# Designing a minibinder for an HK97 gp10 family phage protein

The target is the HK97 gp10 family phage protein from an Alphaproteobacteria bacterium.

Target sequence: MNDLKLSQTMTRYEAELARMVENLAEQIVIGARSRVMRNLKKPKGNSPLAQSIRAEKDPEGGMRVLTDKSYARYVEFGTVNQPARPFLTPAAAEVRVTFSSVLER

Starting binder: MARRERLELVINRDLARVVRQLRALKDAIARASSGMTADEADELFERYGREVIARFAAGLPVGFILRFRADDGDRVLRFDPADARRRRR

A model of the two together, with the target as the first chain:
Amino acid sequence: MNDLKLSQTMTRYEAELARMVENLAEQIVIGARSRVMRNLKKPKGNSPLAQSIRAEKDPEGGMRVLTDKSYARYVEFGTVNQPARPFLTPAAAEVRVTFSSVLER
Amino acid sequence: MARRERLELVINRDLARVVRQLRALKDAIARASSGMTADEADELFERYGREVIARFAAGLPVGFILRFRADDGDRVLRFDPADARRRRR
């Protein structure tokens, strides 16, 4: 019966996957905040939207990157009167999981 | 509880699938390993488990889900990031 070693390897893989997703979420936050700041017409030291972007653990597993600014969806998706200025979606598309460093071991 | 509207990007759909695939692989090896040493069984799991993880990493940018809360509950948009600017909901 080989259950002990297999279970140890499974636990290690679960921890590695969790760290990858946490790193991914953190990089998305950084990229999303950067995109919000780049879209500002004036140089500013802050942006309430950018500052509100954060990562949280999802209760169903994995991570969430979120903002509680009620206007954020109009910025991301646009309206009939305003073009979209997405920050969250392209940040997610550009982020790479650091998976290759794990494989290089 | 909160009526607060949030824009969320949820990163859990493919993770749950990968964890299930790894667990199924582990269980399959455990069932097949009665003639193996523990090291031999673990080497199989490490080899094929790394492949499953590699597929997860390759798939992560696809299938992102945006979730936002509305008055009648959570709404979920499934989208390809390349299509985000064409949607109006």
């Amino acid at each position: 019966m080989n259950d002990l070693k297999l279970s140890q390897t499974m636990t290690r893989y679960e921890a590695e996957l969790a760290r990858m997703v946490e790193n991914l979420a953190e990089q998305i936050v950084i990229g999303a905040r950067s995109r919000v700041m780049r879209n500002l017409k004036k140089p500013k030291g802050n942006s309430p939207l950018a500052q509100s972007i954060r990562a949280e653990k999802d209760p169903e597993g994995g991570m969430r990157v979120l903002t509680d600014k009620s206007y954020a969806r109009y910025v991301e998706f646009g309206t009939v009167n305003q073009p979209a200025r997405p920050f969250l979606t392209p940040a997610a598309a550009e982020v790479r999981v650091t998976f290759s460093s794990v494989l290089e071991r | 509880m909160a009526r607060r509207e949030r824009l969320e990007l949820v990163i859990n759909r493919d993770l749950a699938r990968v964890v299930r695939q790894l667990r199924a692989l582990k269980d399959a090896i455990a069932r097949a390993s009665s003639g193996m040493t523990a090291d031999e069984a673990d080497e199989l799991f490490e080899r094929y488990g790394r492949e499953v993880i590699a597929r997860f990493a390759a798939g992560l940018p696809v299938g992102f889900i945006l979730r936002f809360r509305a008055d009648d509950g959570d709404r979920v948009l499934r989208f390809d990031p390349a299509d985000a600017r064409r949607r109006r909901r």

Every structure and binding outcome here is computed, not measured.

## The binder's first strand, loops and helices

Does L9M+L22A+R50H+P81A give the binder better predicted affinity than the starting design has? No, far poorer. Binder L9 originally rests against target I28 and L88, and binder L22 against target M10 and Y13. Alanine may leave a cavity, but the mutant cannot be placed reliably, so the cause is uncertain.

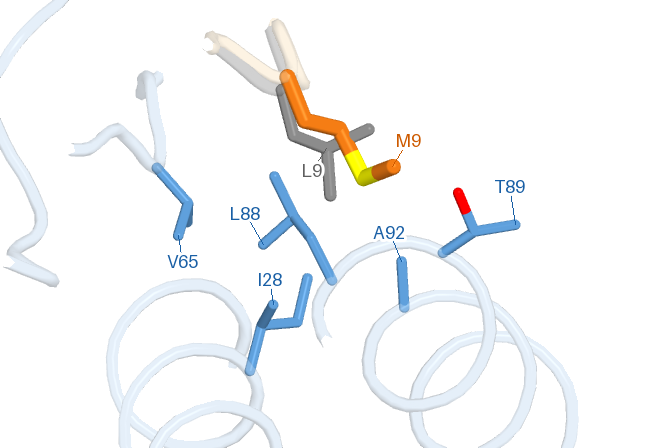
L9M beside target I28, V65, L88, T89 and A92, with the old side chain gray, the new one orange and target residues blue. Throughout, dashed lines are the polar contacts of just the one model drawn; the text follows the consensus of the predictions, so the two can differ.

What does N12H+A38P+D39A+I53V do to predicted binding? Very little. The binder gives up hydrogen bonds to target D58 and G61 and a salt bridge to target K5. Its P38 shifts to target M1, while the smaller V53 still covers target Y13 and L17. The starting design remains the current lead.

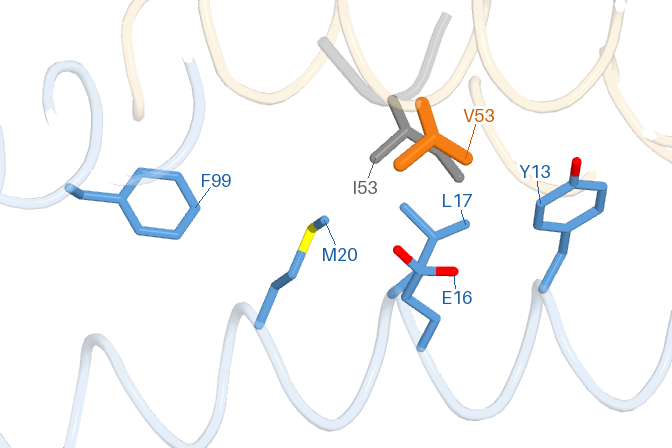
I53V with target Y13, L17, M20 and F99.

Is a colleague right to expect poorer binding from R4K+R6Q+L22Q+A41S? Yes, in the prediction. Binder Q6 only grazes target L66 and D68, Q22 loses target Y13, and S41 loses target N2. Position 4 stays peripheral, so reduced packing at the other sites is the likelier cause.

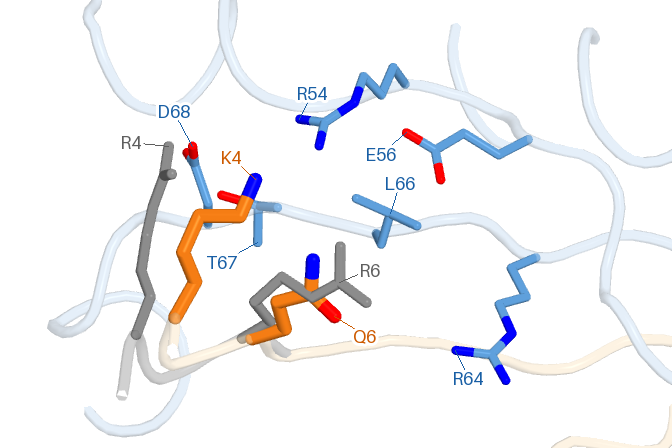
R6Q and R4K near target R64, L66 and D68.

Does R4Y+A54I improve on the current lead's predicted affinity? No, it falls far short. The original residues only brush target D68, F99 and L103. Bulkier replacements might not fit, but there is no dependable model of the complex to check.

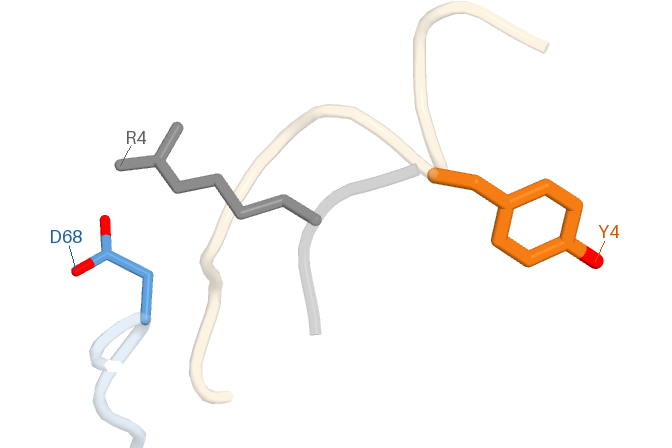
R4Y near target D68, with the mutant laid onto the earlier design's pose.

How does N12H+A41V+F64L affect modelled binding? It impairs it severely. Binder H12 touches target D58 and G61 without the former hydrogen bonds, V41 moves from target N2 to L6, and L64 nearly loses target A92. N12H is tolerated in an earlier mutant, which points toward the other substitutions or the combination.

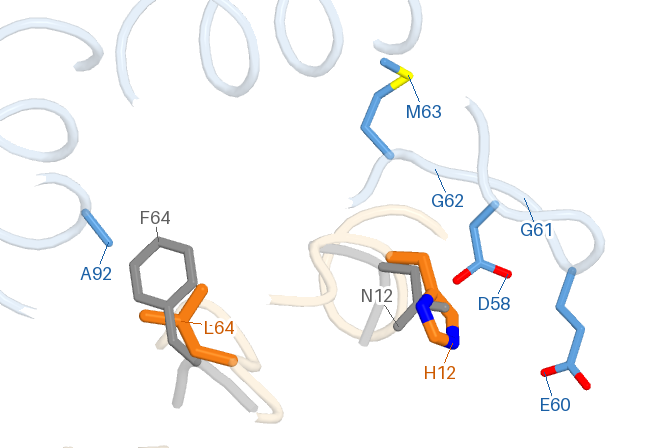
N12H and F64L with target D58, G61, G62 and A92.

Would R6Y+N12Q+R50W+F56I bind more poorly, as a colleague suspects? Yes, the predicted loss is large. Binder position 6 leaves target L66 and D68, position 12 loses its hydrogen bonds, and I56 lacks phenylalanine's contact with target L17 and V21. Any of these losses could contribute.

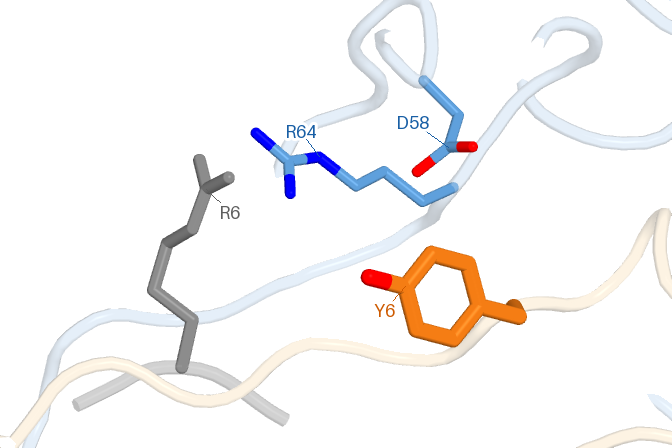
R6Y near target D58 and R64, with the old binder laid onto the new pose.

Is K26Q+R88H predicted to bind more tightly than the current lead? No, less tightly. Binder Q26 keeps lysine's contacts with target L6 and M10 and adds a hydrogen bond to the L6 backbone, while binder position 88 stays unengaged. The contacts do not explain the decline.

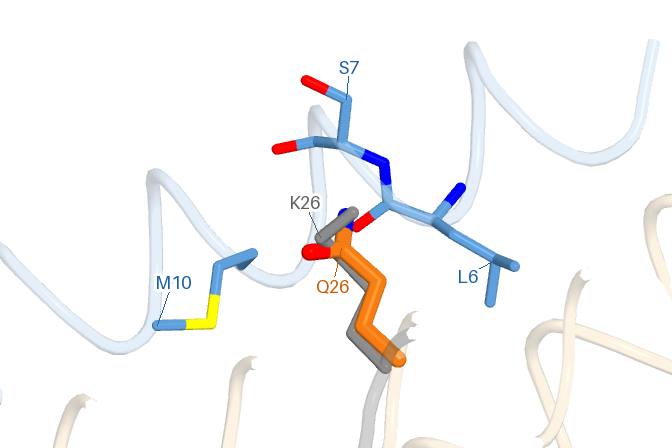
K26Q with target L6, S7 and M10.

## The target's nonpolar face and its rim

What is the predicted effect of L9I+L15M+F64M+F68Y on binding? It improves it, and this mutant becomes the current lead. Binder Y68 lies against target R73 and F77, where phenylalanine only skims R73. Binder I9 keeps its backbone hydrogen bond to target V65, M15 retains target L17, and M64 retains target A92. Tyrosine plausibly suits a patch that is both charged and aromatic, though its contribution is not isolated.

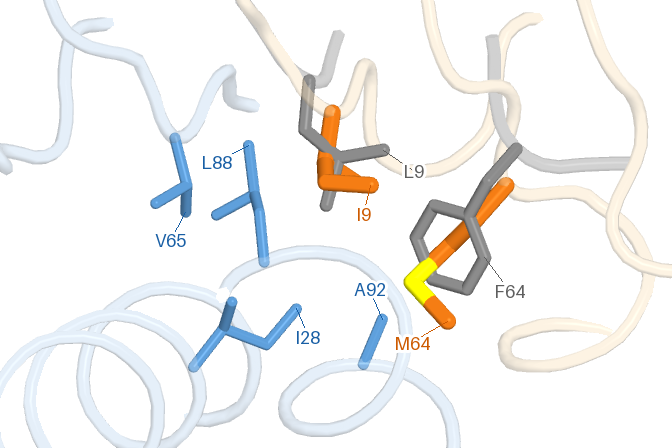
L9I and F64M with target I28, V65, L88 and A92.

A colleague thinks V18I+I29K+L60D weakens binding; does the prediction agree? Yes, the drop is steep, and no reliable bound arrangement emerges. In the current lead, binder V18, I29 and L60 meet target L17, L6 and L24, respectively. Placing charges against leucines probably costs hydration without supplying a polar partner.

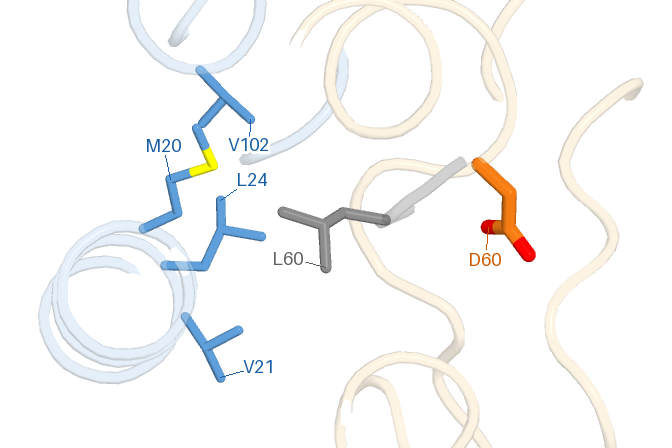
L60D near target M20, V21 and L24, with the mutant laid onto the earlier design's pose.

Does I53V+P61L raise predicted affinity? No, it is about equal. Binder V53 keeps isoleucine's partners, and L61 reaches beyond target R96 to F99 and S100. Binder Y68 loses target F77, perhaps offsetting that gain.

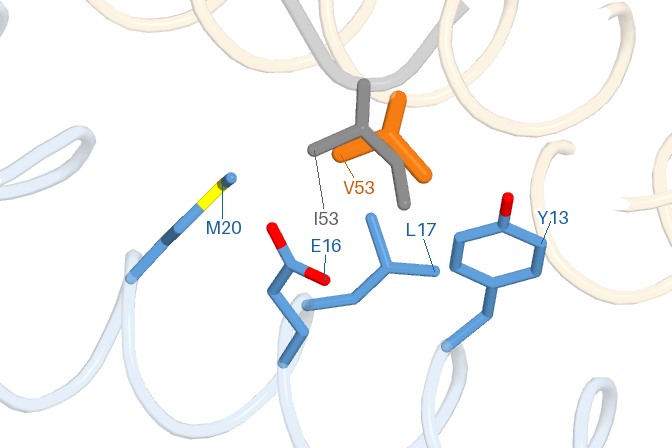
I53V with target Y13, E16, L17 and M20.

What about R13L+P61L+R88M? Predicted binding hardly changes. Binder L13 finds target V21, G61 and G62, whereas arginine has no lasting partner. Binder L61 again reaches target F99 and S100, and M88 scarcely engages. Extra contacts alone do not ensure a gain.

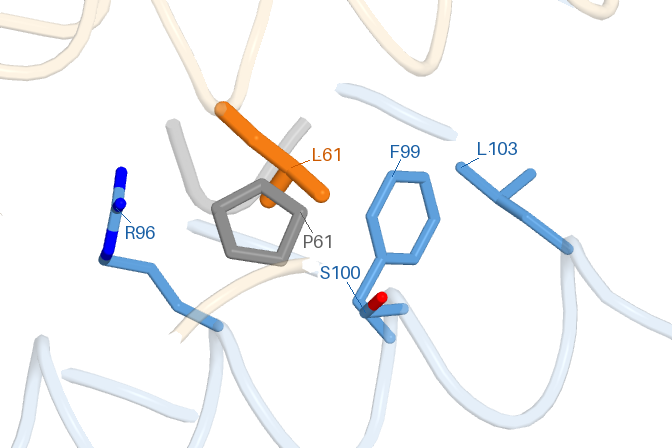
P61L with target R96, F99, S100 and L103.

## Along the target's first helix

Is E5D+T37S+D42Q+I53V a poorer binder, as a colleague suggests? No, predicted binding is comparable, and the current lead stays. Binder D5 preserves the salt bridge to target R73, and Q42 keeps the hydrogen bond to target T9 while adding one to the K5 backbone. Binder S37 and V53 change little.

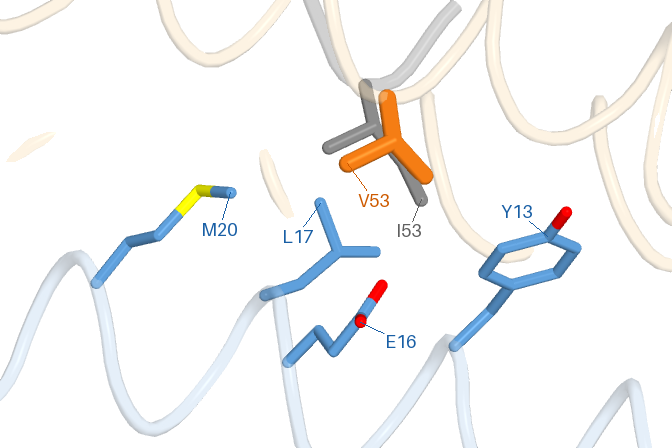
I53V beside target Y13, L17 and M20.

Does R13L+R23E+P61L offer better predicted affinity? Yes, and all three substitutions carry forward. Binder L13 meets target L17 and V21, and L61 covers target R96, F99 and S100. Comparison with R13L+P61L+R88M suggests that R23E, or keeping binder R88, makes the difference. Yet E23 loses a salt bridge to target E14, so the contacts offer no clear reason.

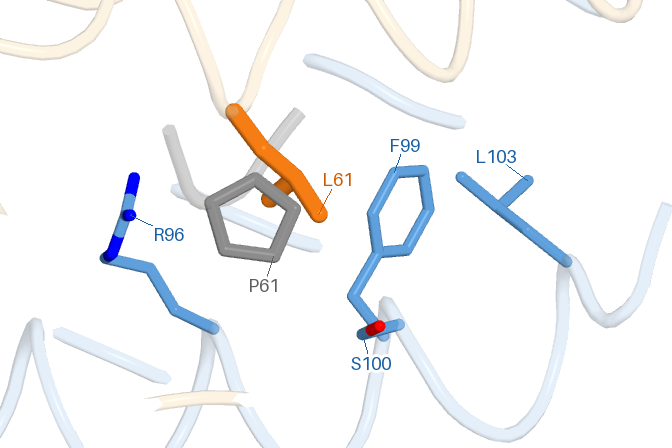
P61L beside target R96, F99, S100 and L103.

How does V19S+D42Q change computed binding? It strengthens it, making this mutant the current lead. Binder S19 hydrogen-bonds to target E14, which valine merely touches. Binder D42 has little contact in the preceding lead, whereas the longer Q42 reaches target K5 and L6 and hydrogen-bonds to T9. D42Q also appears in a neutral mutant, so the gain may depend on serine or on context.

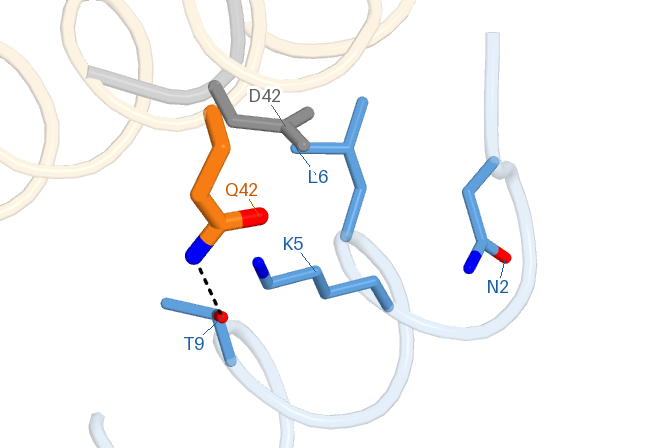
D42Q with target N2, K5, L6 and T9.

Is a colleague's expectation of weaker binding for L13I+F45S+M64V borne out? Yes, predicted binding is much weaker. Binder F45 spans target L6, T9, M10 and Y13, a surface serine can hardly reach. That loss probably matters, but binder I13 also drops a backbone hydrogen bond to target G62, and V64 loses target I28 and R96.

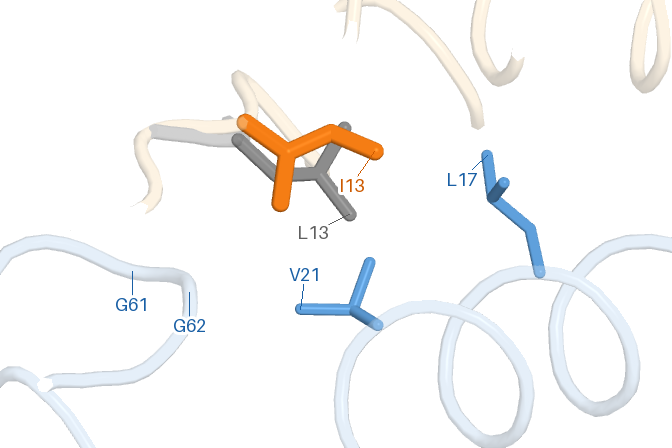
L13I with target L17, V21, G61 and G62.

## The paired strands and neighboring surfaces

Does E8D+D14E+V18A+R50H increase predicted affinity? No, it lowers it sharply. The shorter binder D8 loses the salt bridge to target R64, and H50 largely withdraws from target Y13. Binder A18 still touches target L17. Relieving the repulsion between binder position 14 and target E60 apparently cannot compensate.

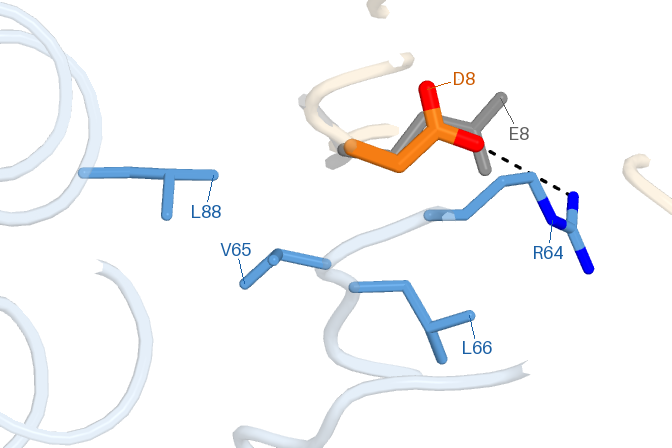
E8D with target R64, V65, L66 and L88.

What does I53V+L66F mean for modelled binding? No appreciable change, so neither substitution is kept. Binder V53 retains target Y13 and L17, and F66 adds target T89 to F77 and L88. Binder L7 meanwhile loses target F87 and L88, suggesting that packing is merely redistributed.

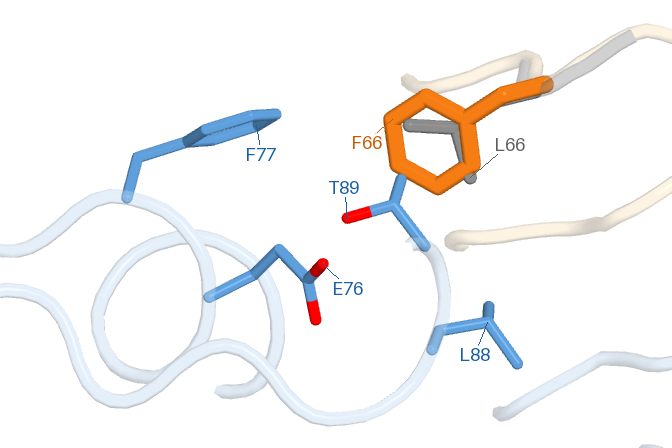
L66F with target E76, F77, L88 and T89.

Does M15L+F79Y bind more poorly, as a colleague supposes? Yes, according to the prediction. Binder L15 keeps the backbone hydrogen bond to target E60 but trades target A18 for G61. Binder Y79 exchanges target A92 and R96 for A93. Either change of shape may fit less well.

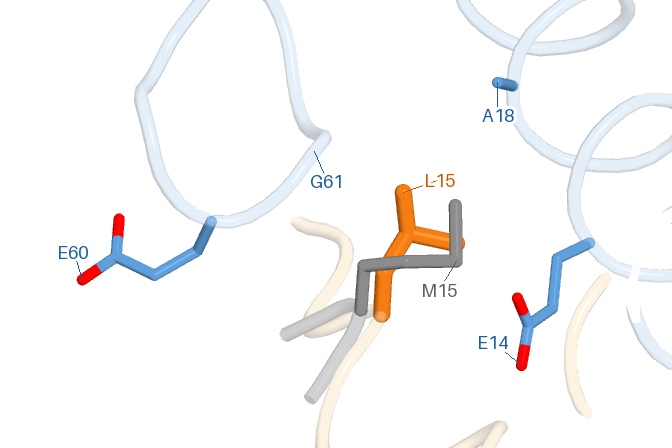
M15L with target E14, A18, E60 and G61.

## The whole interface

The best design comes from the V19S+D42Q step and carries L9I+R13L+L15M+V19S+R23E+D42Q+P61L+F64M+F68Y. It is predicted to bind far better than the start, with a confidently modelled interface.

Final binder: MARRERLEIVINLDMARVSRQLEALKDAIARASSGMTADEAQELFERYGREVIARFAAGLLVGMILRYRADDGDRVLRFDPADARRRRR

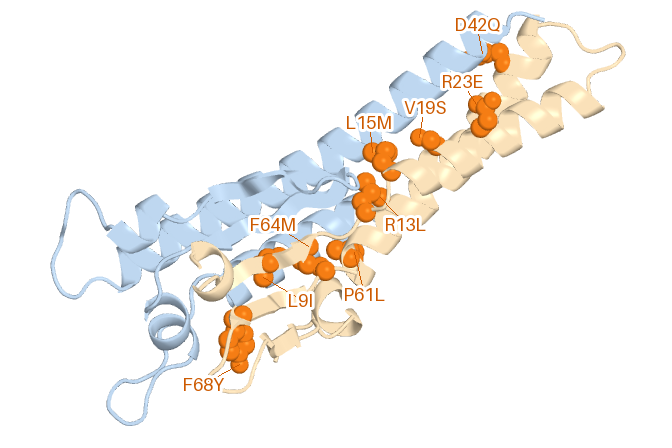
The final complex, with the target pale blue, the binder pale orange and side chains that differ from the start as orange spheres.

The predictions favor a binder strand whose L7, I9 and I11 pair with the backbone of target T67, V65 and M63 while supplying nonpolar side chains. They also favor hydrophobic cover of the target's first helix by binder L13, L22, F45 and F56, with isoleucine or valine at position 53. Binder L60, L61, M64 and F79 extend that cover around target L24, I28, R96 and F99, and aromatic Y68 meets target R73 and F77.

At the edges, the favored designs match polar partners: acidic binder residues at 5 and 8 for target R73 and R64, serine at 19 for target E14, and glutamine at 42 for target T9.

The predictions argue against charges at binder positions 29 and 60, shrinking E8, L22, F45 or F56, and replacing R6 or R50 merely because like charges lie nearby. Every mutant combines substitutions, so these preferences remain inferences.